# Substitutions in a minibinder against a Serratia N-acetyltransferase

Target, an N-acetyltransferase from Serratia: MAVSIEETAVTDTGFAALVTALDDYQQPLYPAASCYSVSVEEMTSSETCAFVAKSAGDYAGCGCLYISEGKIAEIKRMYVDPRFRGQGIAYRLIEVIEQKAQSLGYGELYLETGVNQPEAISLYRKTGYRQTTRFGNYPPDPLSIYMMKRLKGQA

Starting binder: MSLAEQEAELVREMESLHAEMNYVTSLKGQLDPDVYTASRAIIRKMKYATQDRLAKVKMAIYKEAQAQ

This is the structural model for those sequences.
């Protein structure tokens, strides 16, 4: 299995295509009023580190480290193309994002996901994330689930 | 206009954009591919902007309730 993880620009066309696929995947899962996606403009204007997974030259998955106002480190835009699922790609993306957050001095990494994505909840739980209270600028929403992991220090 | 009225208006706008996205998506293969892609990109951008405004109104409502 020849899967590589690469940091890329938020404007990379392969990353953008995967983000569009993620938006399409999420479109039917939640009411219109319960979507909290981050735009390309927000990713460009913030401290965002985007990553893509490639398998034999094909874009297989993506994710990013998004630093919001107040310096909260968050996983955003996680998606694995269905054709490449079952190969541990999401685990590898999470690992790289965590390593990046640690290298930038963050000791905690947050995420928001939804009640209608039980596979995502299971993935994060298995990688050490635990449910936490609402963070950052997320408004209260009963369909949102917030999770956090304390990252091990490099020292 | 009250925060509750602002929220209701933005919810309706999000619902309208959501339905518009579903409609354009249903036309895949019937529209010129470039028109299909560009139309969905415009709707997506509008949804992001409306989503941000709605999140701010929801947070303002929450903060007002906490001040009670």
């Amino acid at each position: 299995m020849a899967v590589s993880i690469e940091e890329t620009a938020v404007t990379d066309t392969g990353f953008a295509a995967l983000v569009t696929a993620l938006d399409d995947y999420q479109q039917p899962l939640y009411p219109a009023a319960s979507c909290y996606s981050v735009s390309v403009e927000e990713m460009t204007s913030s401290e965002t580190c985007a990553f893509v997974a490639k398998s034999a030259g094909d874009y297989a998955g993506c994710g990013c480290l998004y630093i919001s106002e107040g310096k909260i480190a968050e996983i955003k835009r996680m998606y694995v193309d269905p054709r490449f699922r079952g190969q541990g790609i999401a685990y590898r993306l999470i690992e790289v994002i965590e390593q990046k957050a640690q290298s930038l001095g963050y000791g905690e990494l947050y995420l928001e996901t939804g009640v209608n994505q039980p596979e995502a909840i299971s993935l994060y739980r298995k990688t050490g994330y635990r449910q936490t209270t609402r963070f950052g600028n997320y408004p209260p929403d009963p369909l949102s689930i917030y999770m956090m992991k304390r990252l091990k220090g490099q020292a | 206009m009250s925060l509750a009225e602002q929220e209701a208006e933005l919810v309706r706008e999000m619902e309208s954009l959501h339905a518009e996205m579903n409609y354009v998506t249903s036309l895949k293969g019937q529209l010129d591919p470039d028109v299909y892609t560009a139309s969905r990109a415009i709707i997506r951008k509008m949804k992001y902007a409306t989503q941000d405004r709605l999140a701010k109104v929801k947070m303002a409502i929450y903060k007002e309730a906490q001040a009670q």

All structures and changes in binding were computed predictions, not laboratory measurements.

## Trial 1: Glu15 to Leu, Tyr48 to Phe, Lys58 to Arg

In the starting binder, the first incumbent, Glu15 (helix 1) grazed target Ala32. On helix 2, Tyr48 hydrogen-bonded to target Asp23 and Arg77, and Lys58 engaged target Ala33, Tyr36, Pro139 and Asp141. Replacing all three greatly loosened the predicted grip. No reliable pose emerged, possibly in part because Phe lacks the hydrogen-bonding hydroxyl.

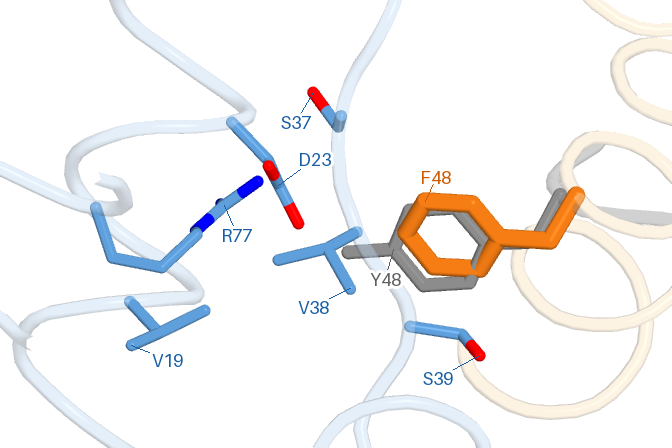
Tyr48 to Phe near target Asp23 and Arg77, with the old side chain gray, the new one orange and target residues blue. In every panel, a dashed line is a polar contact in that particular model; the discussion ignores those that don't recur across predictions.

## Trial 2: Arg44 to Trp, Lys47 to Arg, Leu54 to Ile

On helix 2, Arg44 formed salt bridges with target Asp23 and Asp24, Lys47 hydrogen-bonded to target Gln27, and Leu54 touched target Ala33. The variant fell far short of the incumbent in predicted binding and could not be placed reliably. Removing the charge that paired with both aspartates may have contributed.

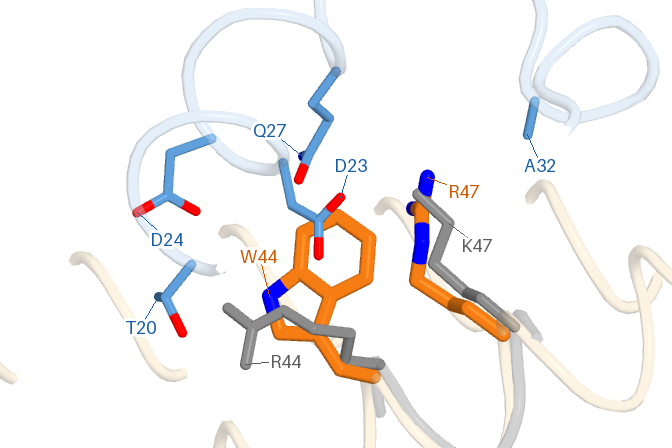
Arg44 to Trp and Lys47 to Arg near target Asp23, Asp24 and Gln27.

## Trial 3: Asp52 to Arg, Leu54 to Ile, Lys58 to Phe

Asp52 (helix 2) lay near the similarly charged target Glu42, while Leu54 and Lys58 both met target Ala33. This variant was dropped, with far worse predicted binding. Its pose was uncertain, but Phe could not have kept the lysine's hydrogen bonds or its salt bridge to target Asp141.

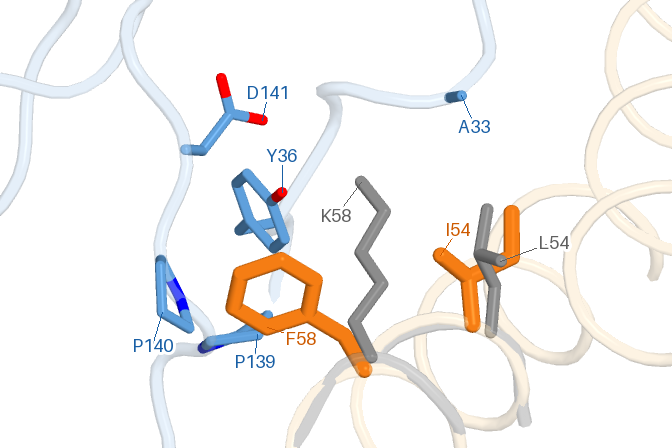
Lys58 to Phe and Leu54 to Ile, overlaid on the incumbent's pose, near target Ala33, Tyr36 and Asp141.

## Trial 4: Tyr48 to Gln

Besides hydrogen-bonding, Tyr48 rested against target Ser37 and Ser39. Carrying Gln there, the binder formed a much weaker predicted interaction, with no dependable pose. Polarity alone was apparently insufficient: the ring probably supplied both packing and the reach to target Asp23 and Arg77.

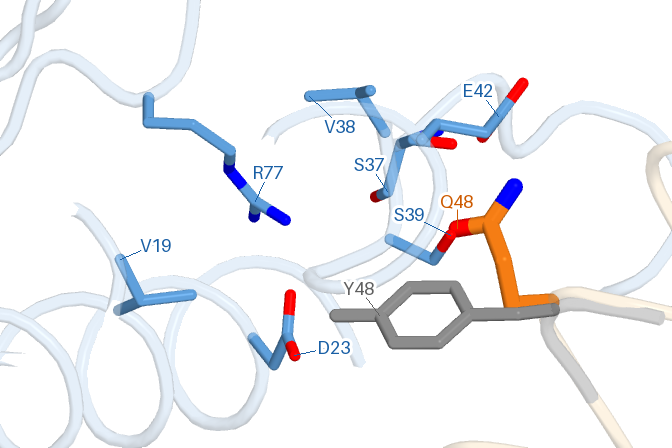
Tyr48 to Gln, overlaid on the incumbent's pose, near target Asp23, Ser37, Ser39 and Arg77.

## Trial 5: Met14 to Ser, Arg40 to Ile, Tyr48 to Phe

Met14 (helix 1) touched target Ala32, Arg40 (helix 2) paired with target Asp24, and Tyr48 bonded to target Asp23 and Arg77. The substitutions rendered the modelled binder far less sticky and left its placement unresolved. Losing a salt bridge and the hydroxyl together was a plausible cause.

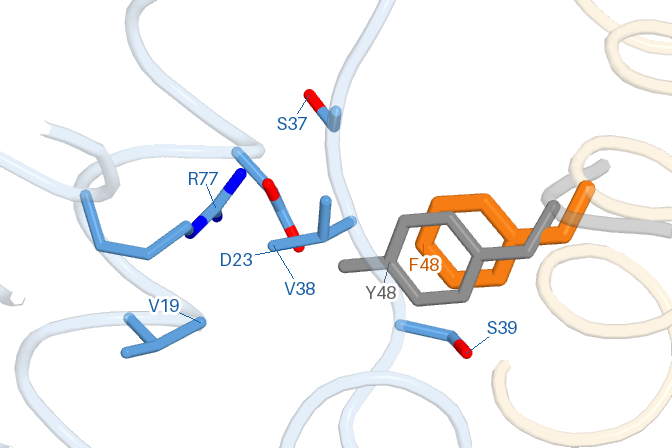
Tyr48 to Phe near target Asp23, Ser37 and Arg77.

## Trial 6: Met14 to Phe

Met14, which lay against target Ala32, was replaced alone. Predicted affinity fell sharply, and no trustworthy pose remained. A rigid ring may have been too bulky beside this target loop, where flexible Met had fitted.

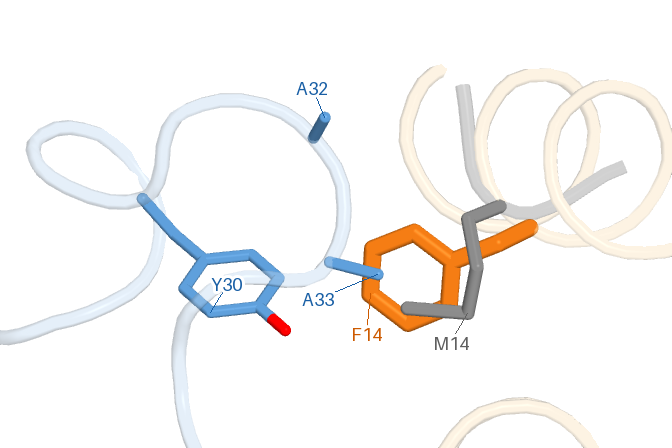
Met14 to Phe near target Tyr30, Ala32 and Ala33.

## Trial 7: Glu15 to Leu, Tyr48 to Met, Ala55 to Tyr

Glu15 skirted target Ala32, Tyr48 bridged target Asp23 and Arg77, and Ala55 (helix 2) touched target Pro139. Altering them slackened the computed grip severely, leaving no clear pose. Given trial 4, losing Tyr48 may have been enough.

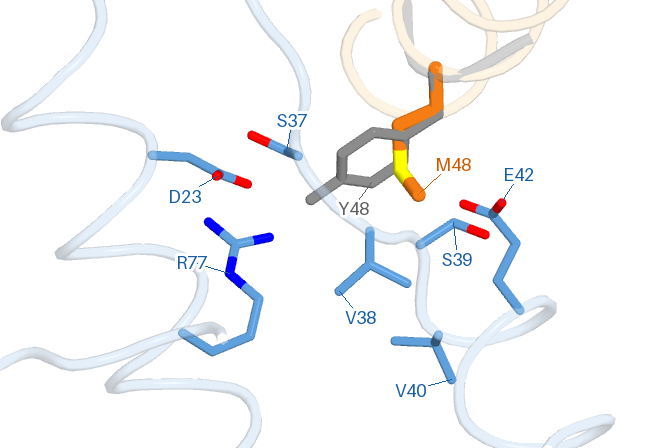
Tyr48 to Met, overlaid on the incumbent's pose, near target Asp23, Ser39 and Arg77.

## Trial 8: Met14 to Phe, Arg44 to His, Ala55 to Phe

Met14 and Ala55 met target Ala32 and Pro139, respectively, and Arg44 engaged target Thr20, Asp23 and Asp24. The variant greatly underperformed the incumbent in predicted binding and lacked a settled pose. Phe14 had already been harmful alone, and the shorter, mostly neutral His was unlikely to preserve the salt bridges.

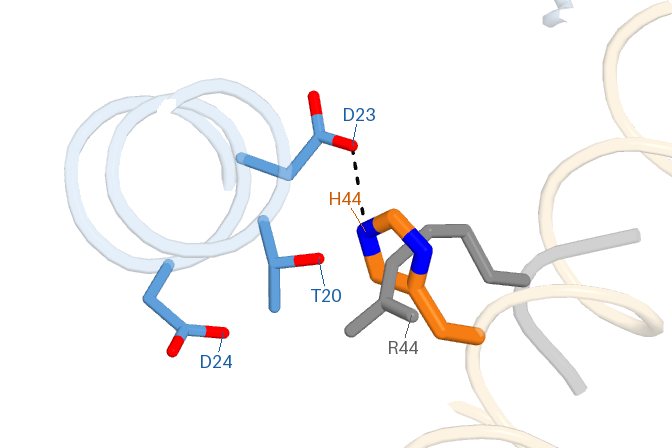
Arg44 to His near target Thr20, Asp23 and Asp24.

## Trial 9: Asp52 to Gly

Asp52 held a negative charge near target Glu42. The Gly variant brought no appreciable predicted gain or loss, so the incumbent stayed. Gly52 made no persistent contact. Either the repulsion was minor, or its relief was offset by glycine's poor helix propensity.

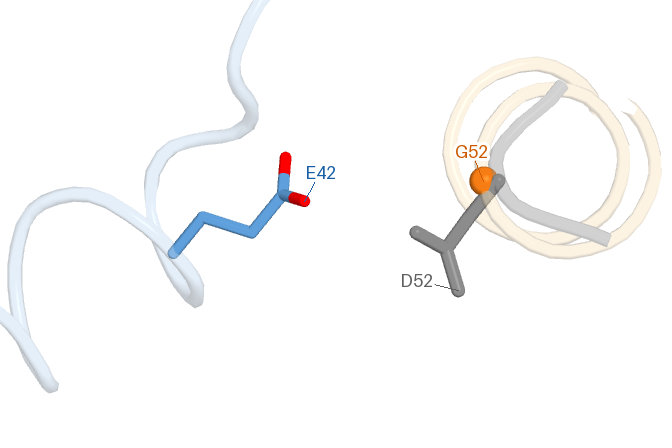
Asp52 to Gly near target Glu42.

## Trial 10: Ala55 to Val, Met59 to Tyr, Tyr62 to Ile

These helix 2 residues lined a target loop: Ala55 touched its Pro139, Met59 its Asn137 and Pro139, and Tyr62 its Arg134 and Pro140. With the substitutions, the predicted interaction was weaker than the incumbent's. The pose was unreliable, so the contacts could not identify a cause.

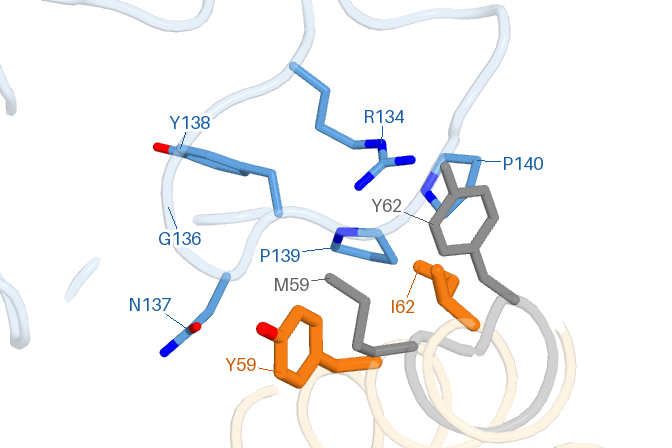
Met59 to Tyr and Tyr62 to Ile near target Arg134, Asn137, Pro139 and Pro140.

## Trial 11: Asn22 to Asp

Asn22 (helix 1) hydrogen-bonded to target Gln27. Asp made the binder stickier in the prediction, and this variant became the incumbent. Asp22 kept the same partner, so no new contact explained the gain, although a carboxylate may accept a stronger hydrogen bond than an amide does.

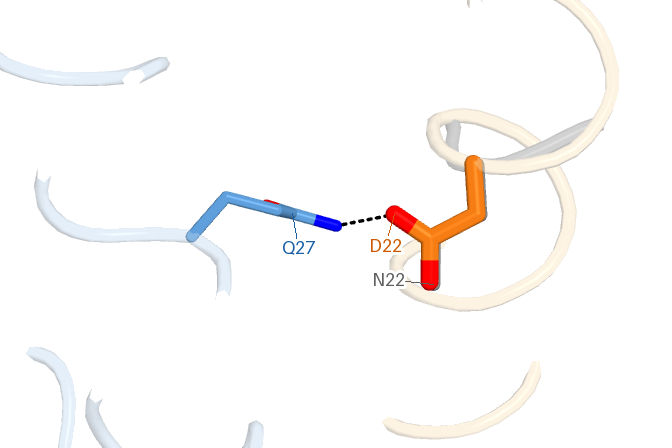
Asn22 to Asp near target Gln27.

## Trial 12: Tyr62 to Ile

Tyr62 hydrogen-bonded to target Arg134 and lay against it and Pro140. Ile lowered computed affinity greatly, and no credible pose was found. The short, branched side chain probably could not replace the ring's packing, and it offered no hydroxyl.

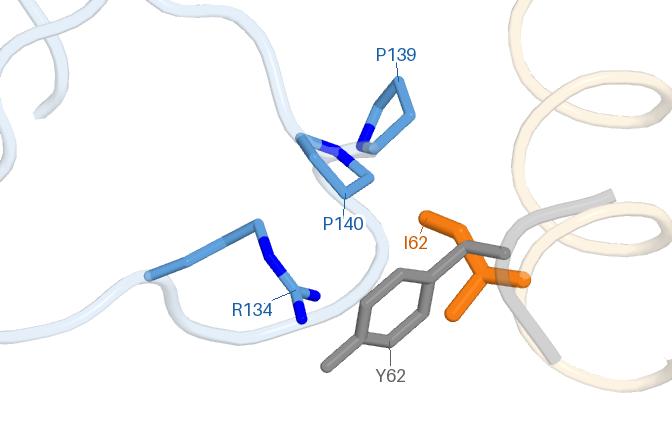
Tyr62 to Ile, overlaid on the incumbent's pose, near target Arg134 and Pro140.

## Trial 13: Lys63 to Arg

Lys63 (helix 2) had no lasting target contact. Changing it to Arg left the predicted grip about as it was, and Lys was retained. Arg63 hydrogen-bonded to target Asn137, but such a peripheral bond may gain little in competition with water.

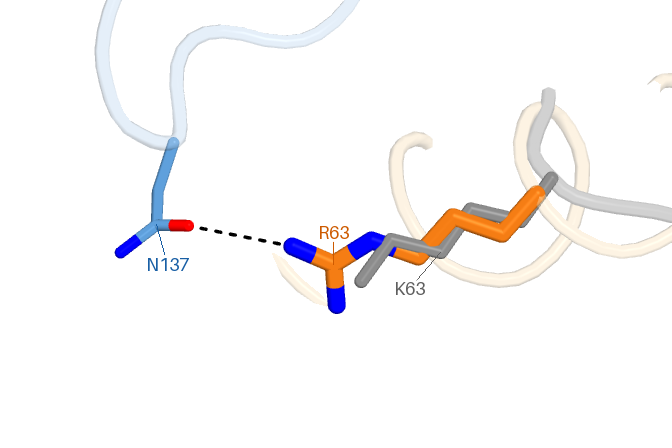
Lys63 to Arg near target Asn137.

## Trial 14: Arg40 to Tyr, Asp52 to Phe, Ala55 to Arg

Arg40 paired with target Asp24, Asp52 neighboured target Glu42, and Ala55 touched target Pro139. The variant trailed the incumbent in predicted binding.

The binder shifted: Tyr40 met target Glu42, Phe52 lay along target Pro139 to Pro142, and Arg55 bonded to target Asp141 and the Ala33 backbone. These contacts apparently did not repay the loss of the Arg40 salt bridge, Gln51's hold on target Ser37 and Met59's contact with target Asn137.

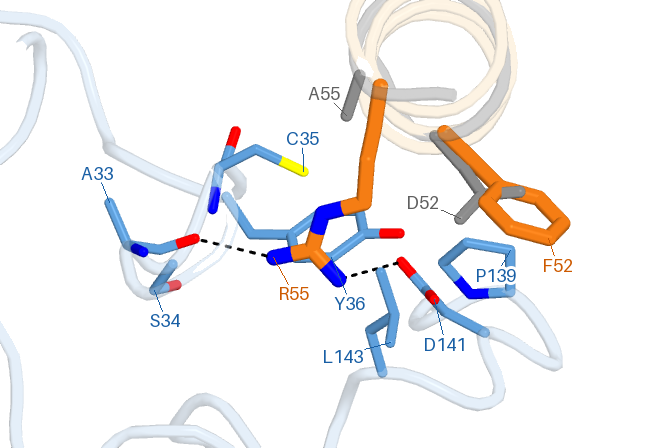
Ala55 to Arg and Asp52 to Phe near target Ala33, Pro139 and Asp141, with the old binder overlaid on the new pose.

## Trial 15: Asp52 to Phe

Asp52, beside target Glu42, was this time replaced by Phe alone. The variant was discarded, as predicted binding was far worse. No pose was dependable. Since Gly had removed the charge harmlessly, poorly accommodated bulk in this background was the likelier cause.

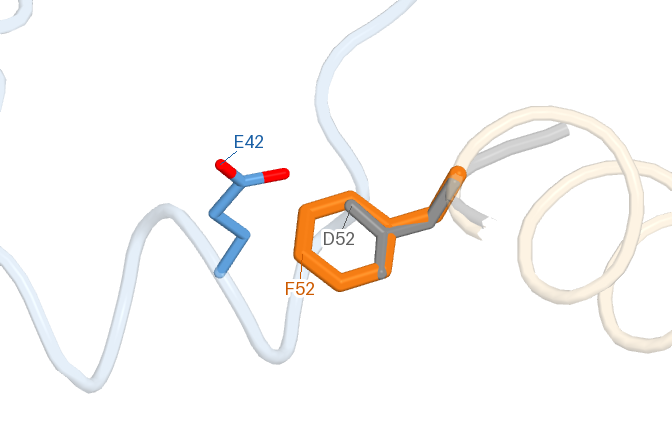
Asp52 to Phe, overlaid on the incumbent's pose, near target Glu42.

## Trial 16: His18 to Tyr

His18 (helix 1) hydrogen-bonded to the side chain and backbone of target Gln27 and touched target Ala32. With Tyr, the binder formed a weaker modelled interaction. Tyr18 still touched both residues but lost the hydrogen bonds, suggesting that the imidazole's polar geometry mattered beyond its packing.

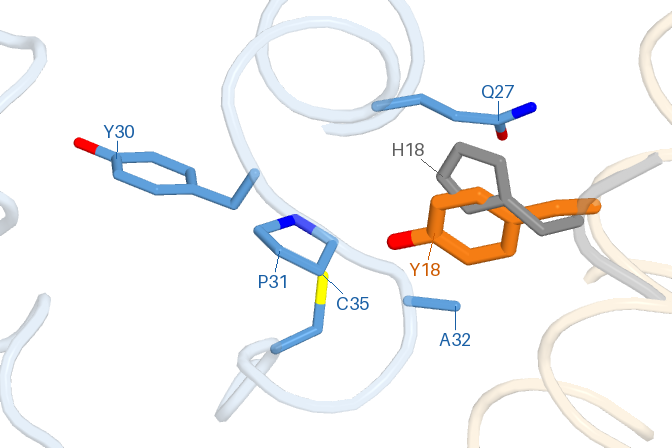
His18 to Tyr near target Gln27 and Ala32.

## Trial 17: Tyr48 to Met, Met59 to Leu, Tyr62 to Leu

In the incumbent, Tyr48 engaged target Asp23, Ser37 and Ser39, Met59 touched target Asn137, and Tyr62 held target Arg134 and Pro140. The substitutions left the binder far less adherent in the prediction, without a definite pose. Losing both tyrosines, each already sensitive to replacement alone, was the likely reason.

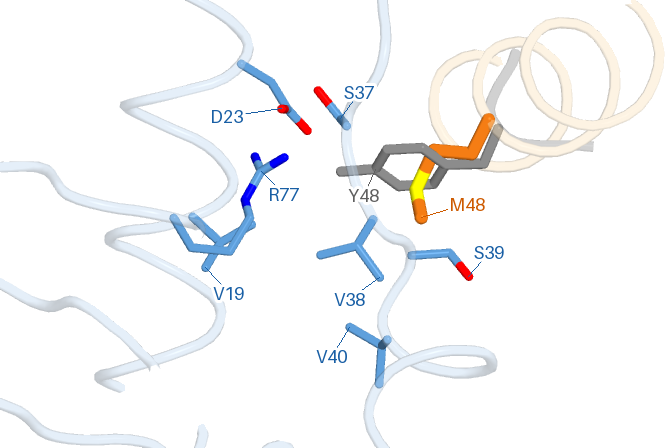
Tyr48 to Met, overlaid on the incumbent's pose, near target Asp23, Ser37 and Ser39.

## Trial 18: Ala55 to Arg

Ala55 touched only target Pro139. Arg boosted predicted affinity and joined Asp22 in the incumbent. Arg55 lay against target Asn137 and Pro139 and hydrogen-bonded to the former's backbone, so its length and polar tip probably drove the gain. Elsewhere, Tyr48 gained contact with target Val38 and Met59 with target Pro139, while Gln51 lost target Tyr36.

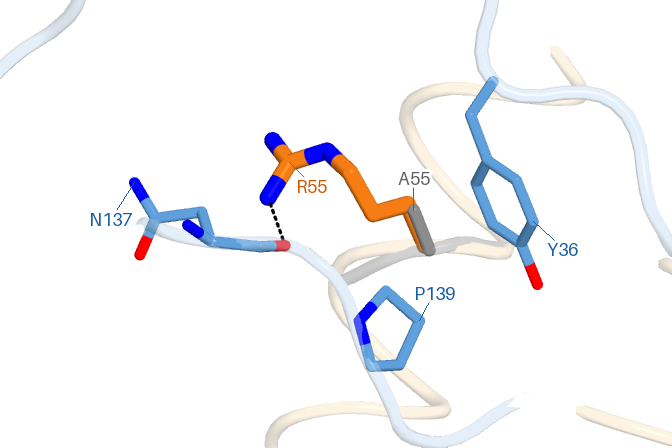
Ala55 to Arg near target Tyr36, Asn137 and Pro139.

## Trial 19: Met14 to Ala, Gln51 to Ala, Asp52 to Phe

Met14 touched target Ala32, Gln51 (helix 2) met target Cys35 and bonded to the Ser37 backbone, and Asp52 faced target Glu42. Replacing them tightened the predicted grip, and all three substitutions were kept.

Ala14 and Ala51 still touched target Ala32 and Cys35, respectively, and Phe52 rested on target Glu42. Arg55 gave up its bond to target Asn137 and contact with Pro139, instead bonding to the target's Ser37 backbone and pairing with its Glu42. Binder Val11 lost target Ala33. A smaller residue at 51 and the removal of the Asp52 charge may have let Arg55 reorient, although no substitution could be credited individually.

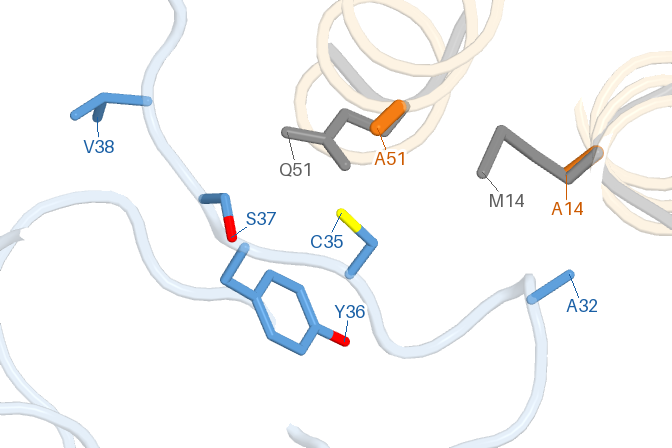
Gln51 to Ala and Met14 to Ala near target Ala32, Cys35 and Ser37.

## Final design and the target's preferences

The best design carried Met14 to Ala, Asn22 to Asp, Gln51 to Ala, Asp52 to Phe and Ala55 to Arg. It had a confidently modelled interface and was predicted to bind far better than the start.

Final binder: MSLAEQEAELVREAESLHAEMDYVTSLKGQLDPDVYTASRAIIRKMKYATAFRLRKVKMAIYKEAQAQ

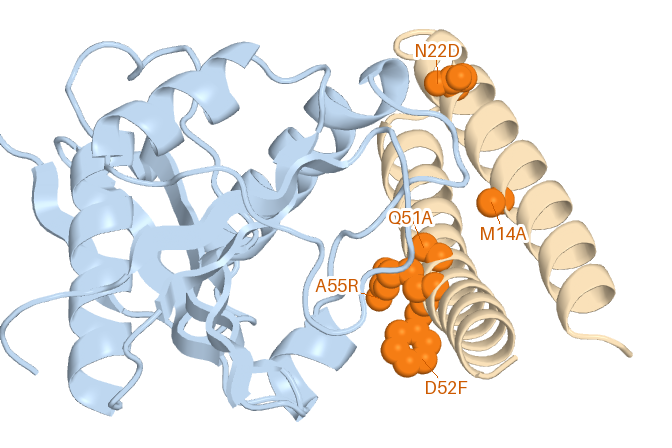
The final complex, with the target pale blue, the binder pale orange and side chains that differ from the start as orange spheres.

The predictions favored tyrosines at binder positions 48 and 62, each combining ring packing with hydrogen bonding, the first to target Asp23 and Arg77 and the second to target Arg134. They also favored His18 and Asp22 as polar partners for target Gln27, and a long, cationic Arg at 55. Arg40 and Arg44 complemented the target's Asp23 and Asp24 patch, while Lys47 and Lys58 supplied hydrogen bonds, although these four were only ever replaced alongside other residues.

The predictions disfavored Phe at 14, Tyr at 18 and the nonaromatic replacements tried for either tyrosine. Ala sufficed at 14 and 51 in the final combination. Phe52 was best avoided on its own, having appeared in an improved design only with Ala14, Ala51 and Arg55.